Minibinder substitutions against a HEPN domain-containing protein

The binder covered a mostly helical surface of its target, a HEPN domain-containing protein, where aromatic side chains lay among polar and charged ones and several loops reached into the site.

Target sequence: MIKIEIAEHINQYEYNEKVIEWCQSSEFPYYDWVIIITFYSALHKIDCCLHQIGLTDRDITSFRNEAKYGHQARNYEVMLNFKEIKQDYITLYTECRKLRYDQYKLNDISKEDLESFINIWYNKIKPFSLSKRSNSSKEIKRRRYKRKI

Starting minibinder, 94 residues: GRRSVEEALRAAIRAYREGRLDLRAVFRLLEDFSVEEALEVLRRALERRRARVAGDEAGRERQREFEEIYRFLRRSEGVPKQAVVDIIRFVAAD

In silico complex, binder last:
């Protein structure tokens, strides 16, 4: 189940990265959509990291069986488990939400705003997510050894 | 036919939005479409959304942006199918 969920998130991440690459090469001018696609690229990689520490899709989207669901639940799991990038991830989420759900004027996104947003993903969150794959594997192995020796 | 495939794609996207269909099923469906077929699905989704949001100014403003994006995709080269599907997902979800 978790391995299948990881594979599905990786596939979606790879598709999103191809779209981002096309947006850059085609000079796609709707920067709000590039920001939205970039946020979801980050979300899928972060879900992989959460899976590697043992959380299922259900665990991620229903914070500890409390009254937090969907993105809100994921945000709390990120804040709890990934303190190094928690502020960066919440920034990406907040900016994406303004564009998607808050009646934000779509013409107001400058190229500089887009680049600032993308740099958080590529310079902070993506490098963090790549380093966590190795650490999560070590943590899972140590948990198994503790339980059964 | 073509209409049947279009209906299947929209149903899969709607079910995915509602949490009933895993992402892998959506990706297998994407392999069955050309980018031109996906663009036609997007055009029809935009027509339906236009009718749905006719009485809502915020919905009409977003509709104009979706239609501008559609025209850009139509005249662009090398459009990845996923870019079209992403817009379809947002058009169908809104």
């Amino acid at each position: 189940m978790i391995k299948i969920e990881i594979a599905e998130h990786i596939n979606q991440y790879e598709y999103n990265e191809k779209v981002i690459e096309w947006c850059q090469s085609s000079e796609f001018p709707y920067y709000d959509w590039v920001i939205i696609i970039t946020f979801y690229s980050a979300l899928h990689k972060i879900d992989c990291c959460l899976h590697q520490i043992g959380l299922t899709d259900r665990d991620i989207t229903s914070f500890r069986n409390e009254a937090k669901y969907g993105h809100q639940a994921r945000n709390y799991e990120v804040m709890l488990n990934f303190k190094e990038i928690k502020q960066d991830y919440i920034t990406l989420y907040t900016e994406c939400r303004k564009l998607r759900y808050d009646q934000y004027k779509l013409n107001d996104i400058s190229k500089e705003d887009l680049e600032s947003f993308i740099n958080i993903w590529y310079n902070k969150i993506k490098p963090f997510s790549l380093s966590k794959r190795s650490n999560s594997s070590k943590e899972i192995k140590r948990r198994r050894y503790k339980r059964k020796i | 036919g073509r209409r049947s495939v279009e209906e299947a794609l929209r149903a899969a996207i709607r079910a995915y939005r509602e949490g009933r269909l895993d992402l892998r099923a959506v990706f297998r469906l994407l392999e069955d479409f050309s980018v031109e077929e996906a663009l036609e699905v997007l055009r029809r989704a935009l027509e339906r959304r236009r009718a749905r949001v006719a009485g809502d100014e915020a919905g009409r403003e977003r509709q104009r942006e979706f239609e501008e994006i559609y025209r850009f995709l139509r005249r662009s080269e090398g459009v990845p199918k996923q870019a079209v599907v992403d817009i379809i997902r947002f058009v169908a979800a809104d």

All structures and outcomes here were computed, and none was confirmed by experiment. Each round made substitutions in the template, meaning the best design so far, and was compared with it.

Round 1. With serine in place of Phe72, leucine in place of Pro80 and glycine in place of Ala83, predicted binding was far worse than the starting template's. Phe72 had rested against target Trp22, Phe28, Pro29 and Tyr30, Pro80 against target Val19 and Trp22, and Ala83 against that same valine. The variant had no reliable placement. Lost nonpolar contact was a plausible cause, though no substitution was isolated.

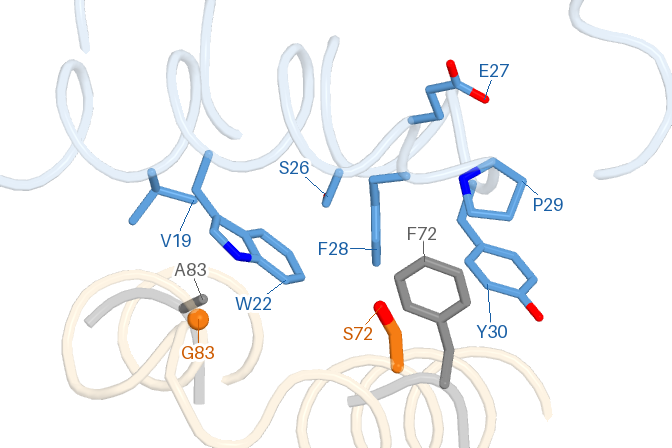
Serine for Phe72 and glycine for Ala83, overlaid on the earlier pose, with old side chains gray, new ones orange and target residues, including Val19, Trp22 and Phe28, blue. Dashes in these pictures mark polar contacts in a single prediction; the text goes by what most predictions agree on, which may be fewer bonds.

Round 2. The sequence containing glutamine in place of Glu65 was predicted to bind more tightly. On binder helix 4, the glutamate had touched target Trp33 and Leu106 but sat near the negative charge of Asp32. Glutamine kept those contacts, reached target Tyr30 and added hydrogen bonds to Asp32 and Asn107, so the neutral amide probably turned repulsion into attraction. Binder Tyr16 also gained a hydrogen bond to target Arg100. This became the template.

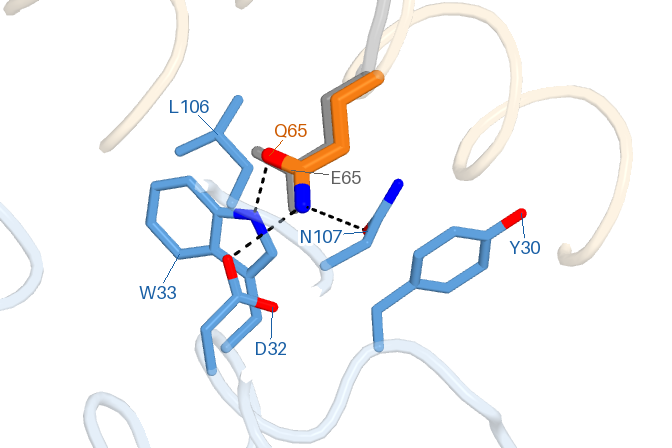
Glutamine for Glu65, beside target Asp32, Trp33 and Asn107.

Round 3. If valine stood in place of Gln65, binding was expected to be far poorer. Valine retained only the contact with target Leu106, losing Tyr30 and the hydrogen bonds to Asp32, Trp33 and Asn107. A short, nonpolar side chain apparently could not serve this partly polar patch.

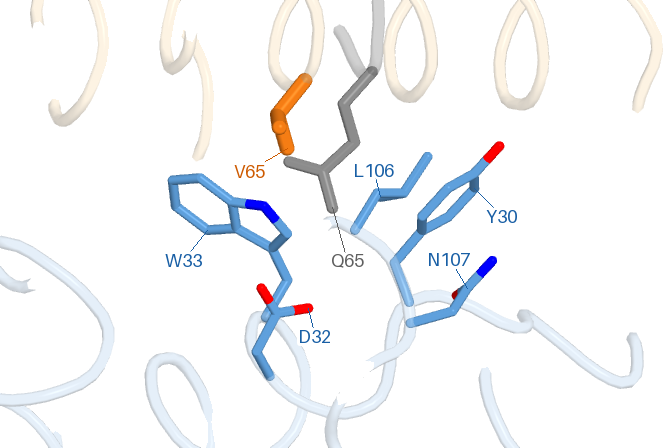
Valine for Gln65, with target Asp32, Trp33 and Leu106.

Round 4. Put simply, leucine in place of Ile69 made the modelled binder stick much less tightly. Both side chains lay against target Phe28, Tyr30 and Trp33, although binder Phe72 lost touch with target Trp22. Different branching may have disturbed the fit, but the contacts did not explain so large a drop.

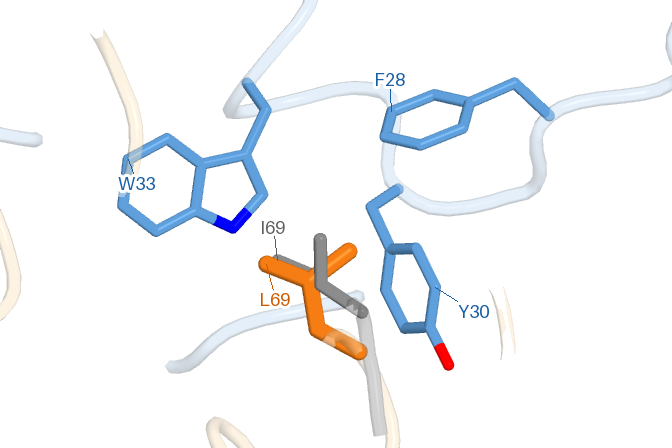
Leucine for Ile69, among target Phe28, Tyr30 and Trp33.

Round 5. The variant with isoleucine in place of Arg24, tyrosine in place of Phe72 and proline in place of Val79 lost a great deal of predicted affinity. Arg24 had formed a salt bridge with target Glu8, while Phe72 and Val79 had both met target Trp22. No dependable complex emerged, leaving the responsible substitution unclear.

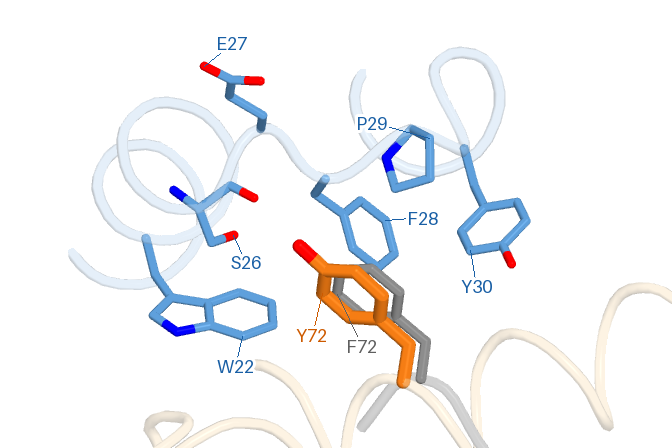
Tyrosine for Phe72, near target Trp22, Ser26 and Phe28.

Round 6. Within the binder, serine in place of Gly78 decreased computed affinity. The backbone of this loop glycine had hydrogen-bonded to target Trp22, which serine only grazed. Binder Glu77 lost its backbone bond to that tryptophan too, and Gln65 its bond to target Asn107. Glycine allows backbone angles that other residues resist, and the loop may have needed them.

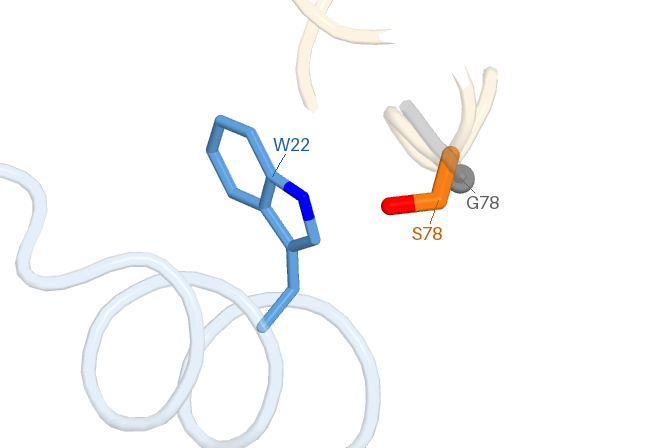
Serine for Gly78, next to target Trp22.

Round 7. Against the template, leucine in place of Arg62 gave far worse predicted binding. Arginine had lain along target Trp33 and Leu106 and hydrogen-bonded to the backbone of Leu99. Leucine merely brushed target Gln103 and Leu106, and binder Tyr16 lost its bond to target Arg100. The position seemed to need both reach and a hydrogen-bond donor.

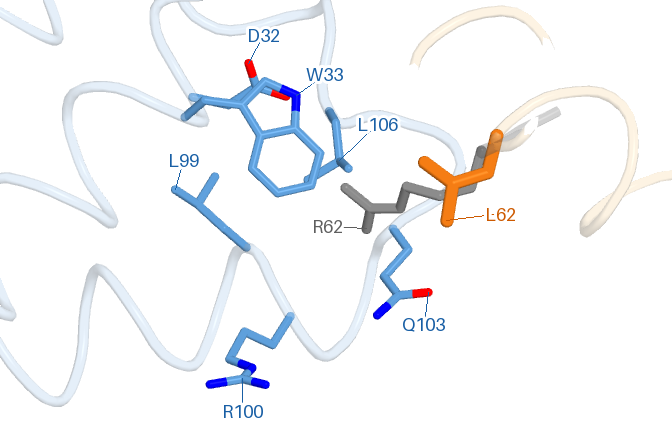
Leucine for Arg62, with target Trp33, Leu99, Gln103 and Leu106.

Round 8. The sequence containing threonine in place of Tyr16, lysine in place of Arg62 and leucine in place of Gly78 was predicted to bind far more loosely. The original residues had hydrogen-bonded to target Arg100, Leu99 and Trp22, respectively. The variant's position was uncertain, so whether lysine could stand in for arginine remained open.

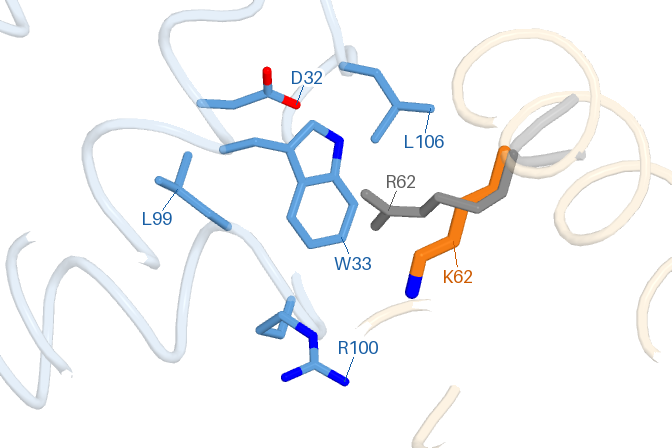
Lysine for Arg62, overlaid on the earlier pose near target Trp33, Leu99 and Leu106.

Round 9. If phenylalanine took the place of Pro80, much poorer binding was expected. Proline had nestled against target Val19 and Trp22, and the variant could not be placed with confidence. The compact, rigid proline may have shaped the binder's loop in a way that a bulky aromatic residue could not.

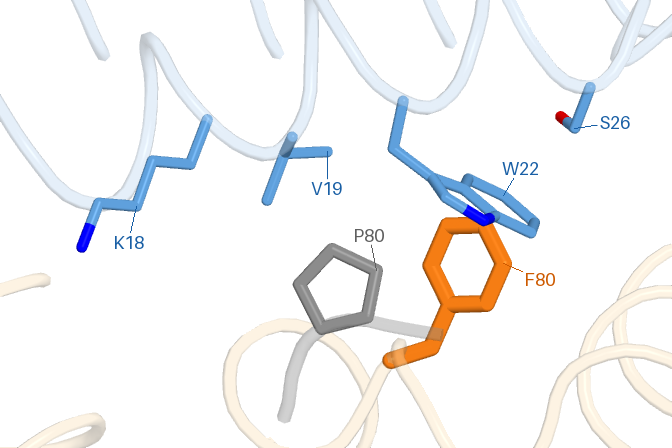
Phenylalanine for Pro80, overlaid on the earlier pose by target Val19 and Trp22.

Round 10. In short, alanine in place of Leu21, methionine in place of Gln82 and arginine in place of Ala83 made the modelled binder hold far less tightly. Leu21 had contacted target Tyr40, Leu43 and His44, Gln82 target Tyr15 and Val19, and Ala83 that same valine. No trustworthy pose resulted. Lost packing at binder position 21 or crowding at 83 could have contributed.

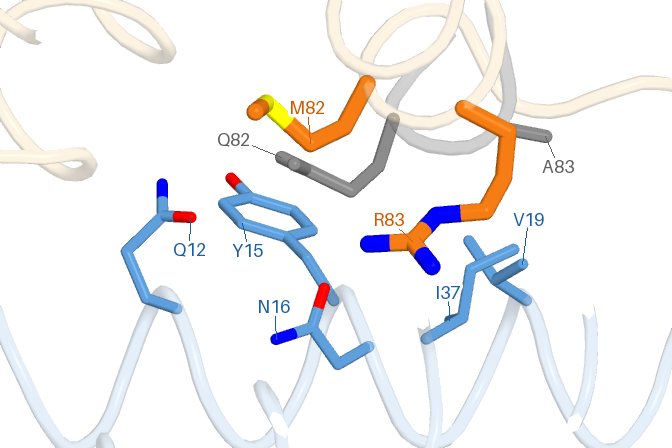
Arginine for Ala83 and methionine for Gln82, overlaid on the earlier pose near target Tyr15 and Val19.

Round 11. The variant with glutamate in place of Pro80, tryptophan in place of Gln82 and histidine in place of Arg89 lost much of its predicted affinity. Glutamate kept proline's partners and added target Lys18, while tryptophan kept target Tyr15 but lost Val19. Binder position 89 had no lasting contact before or after. The binder shifted and lost hydrogen bonds to target Arg100 and Asn107, which may have outweighed any local gain.

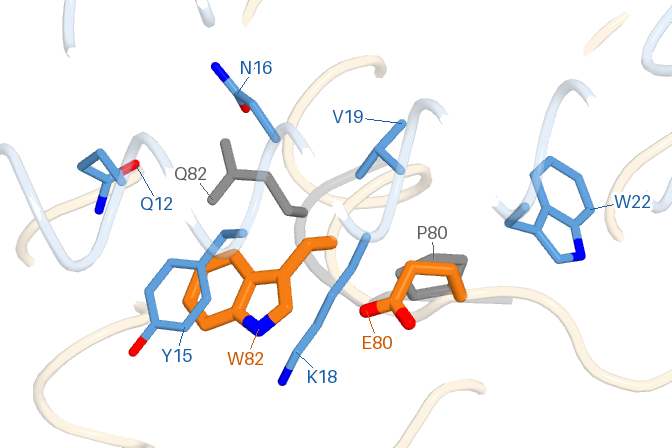
Glutamate for Pro80 and tryptophan for Gln82, with target Tyr15, Lys18, Val19 and Trp22.

Round 12. Within the binder, asparagine in place of Ile69 sharply decreased computed affinity. Isoleucine had sat among target Phe28, Tyr30 and Trp33, and no convincing complex was found with asparagine. A polar amide probably suited these rings poorly. Together with round 4, this suggested that shape mattered as well as hydrophobicity.

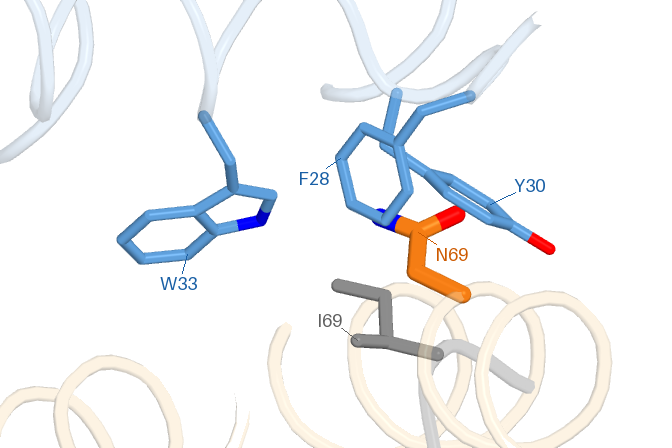
Asparagine for Ile69, overlaid on the earlier pose among target Phe28, Tyr30 and Trp33.

Round 13. With lysine in place of Glu68, alanine in place of Phe72 and glutamate in place of Asp86, predicted binding was far worse than the template's. Glu68 and Phe72 had shared target Tyr30, and Asp86 had touched target Ile37. The variant's placement was unreliable. As in round 1, removal of the binder's ring was a plausible but unisolated cause.

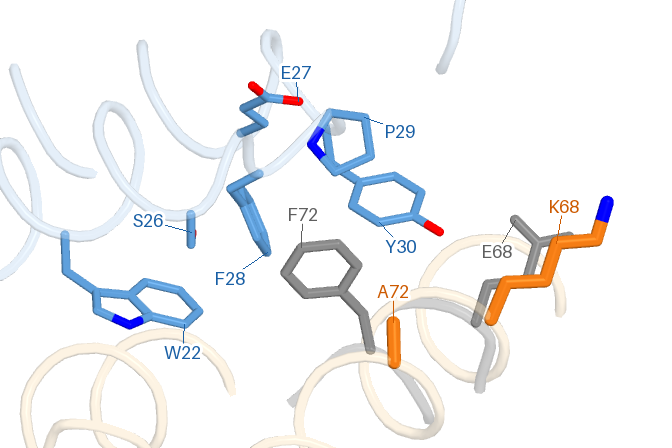
Alanine for Phe72 and lysine for Glu68, overlaid on the earlier pose by target Trp22, Phe28 and Tyr30.

Round 14. The sequence containing arginine in place of Gln65, isoleucine in place of Gln82 and asparagine in place of Asp86 was predicted to bind more loosely. It adopted a different pose. Binder position 65 left the patch around target Asp32 and Trp33 for Trp22 and Ser26, while binder positions 82 and 86 moved onto the vacated patch. Such a rearrangement said little about individual side chains.

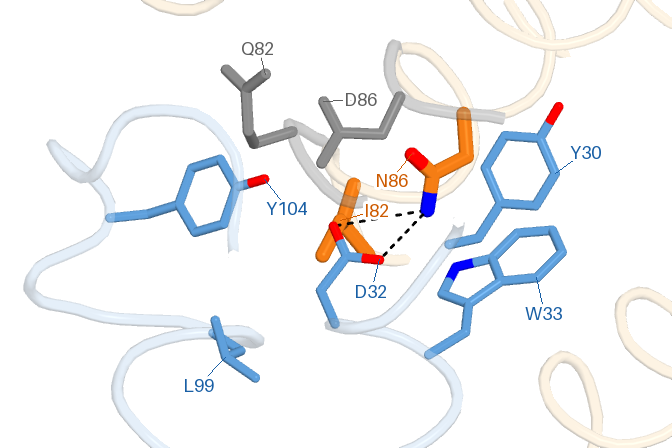
Isoleucine for Gln82 and asparagine for Asp86 near target Tyr30, Asp32, Trp33 and Tyr104, with the old binder overlaid on the new pose.

Round 15. If isoleucine stood in place of Arg24, tyrosine in place of Phe72 and phenylalanine in place of Arg89, binding was expected to be better. Ile24 traded the salt bridge for packing against target Ile4, Glu8, His9, Gln12 and His44, and the nearby binder loop gained contacts with target Ile2, Ile4 and Thr61. Tyr72 kept the ring contacts and added a hydrogen bond to the backbone of target Ser26. Phe89 only skimmed target Tyr40 and Arg100. Together these gains apparently outweighed lost hydrogen bonds to target Arg100 and Asn107, and all three substitutions entered the template. Round 5 had shared two of them, so their value seemed to depend on the accompanying change.

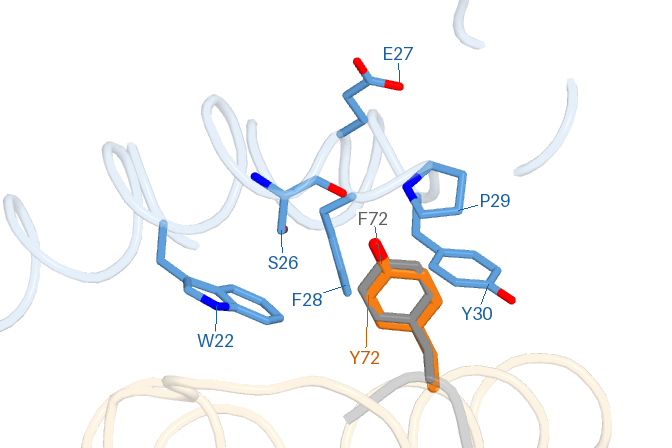
Tyrosine for Phe72, beside target Trp22, Ser26, Phe28 and Tyr30.

Round 16. Put simply, tryptophan in place of Phe66 made the modelled binder stick less tightly. Phenylalanine had leaned on target Trp33, whereas the larger ring found no stable partner, perhaps because it did not fit. Contacts with target Ile2 and Thr61 also lapsed, as did the bond from binder Gln65 to target Asp32.

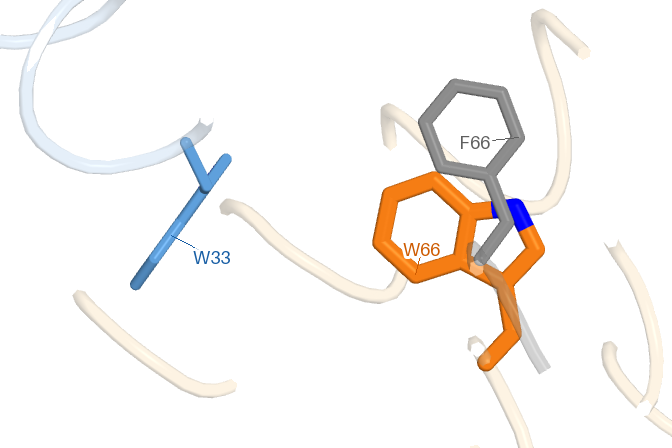
Tryptophan for Phe66, with target Trp33.

Round 17. The variant with serine in place of Phe27, alanine in place of Glu61 and proline in place of Val79 roughly kept its predicted affinity. Serine exchanged packing on target Gln12 for a hydrogen bond to it, binder position 61 stayed marginal, and proline preserved the contact with target Trp22. Gains at target Gln12 and Tyr40 may have balanced losses at Ile2, Ile4 and Thr61. Pro79, also present in round 5, was thus tolerated in this setting. The template was unchanged.

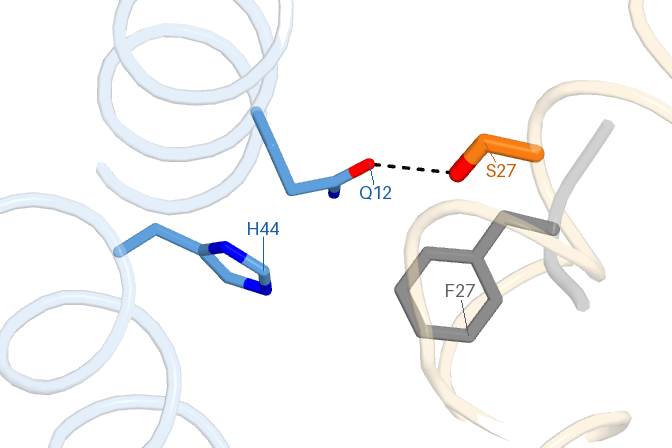
Serine for Phe27, near target Gln12 and His44.

The best design came from round 15. It carried Ile24, Gln65, Tyr72 and Phe89, and its predicted binding was far better than that of the start, with a confidently modelled interface.

Final sequence: GRRSVEEALRAAIRAYREGRLDLIAVFRLLEDFSVEEALEVLRRALERRRARVAGDEAGRERQRQFEEIYRYLRRSEGVPKQAVVDIIFFVAAD

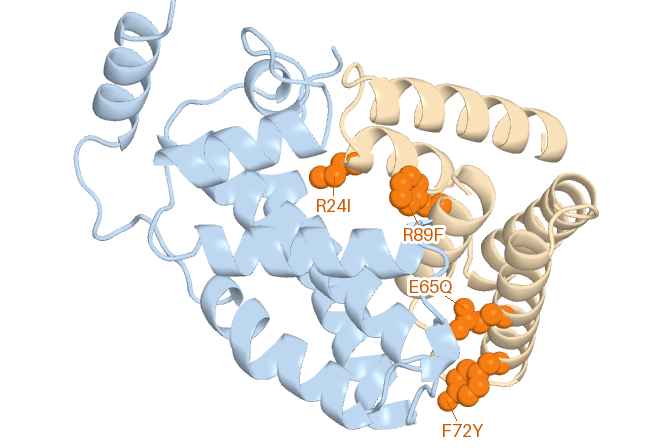
The final complex, with the target pale blue, the binder pale orange and side chains that differ from the start as orange spheres.

The predictions favored a binder whose helix 4 fitted closely against target Phe28, Tyr30 and Trp33, with phenylalanine at binder position 66, isoleucine at 69 and probably an aromatic ring at 72. They preferred neutral glutamine at 65 beside target Asp32, and arginine at 62 reaching the backbone of target Leu99. Around target Trp22 they favored a binder loop retaining Gly78 and Pro80. Binder Ile24, Tyr72 and Phe89 were supported only as a set. The changes to avoid, by these predictions, were an acidic or short nonpolar residue at 65, leucine at 62, altered branching or polarity at 69, and added bulk at 66, 78 or 80.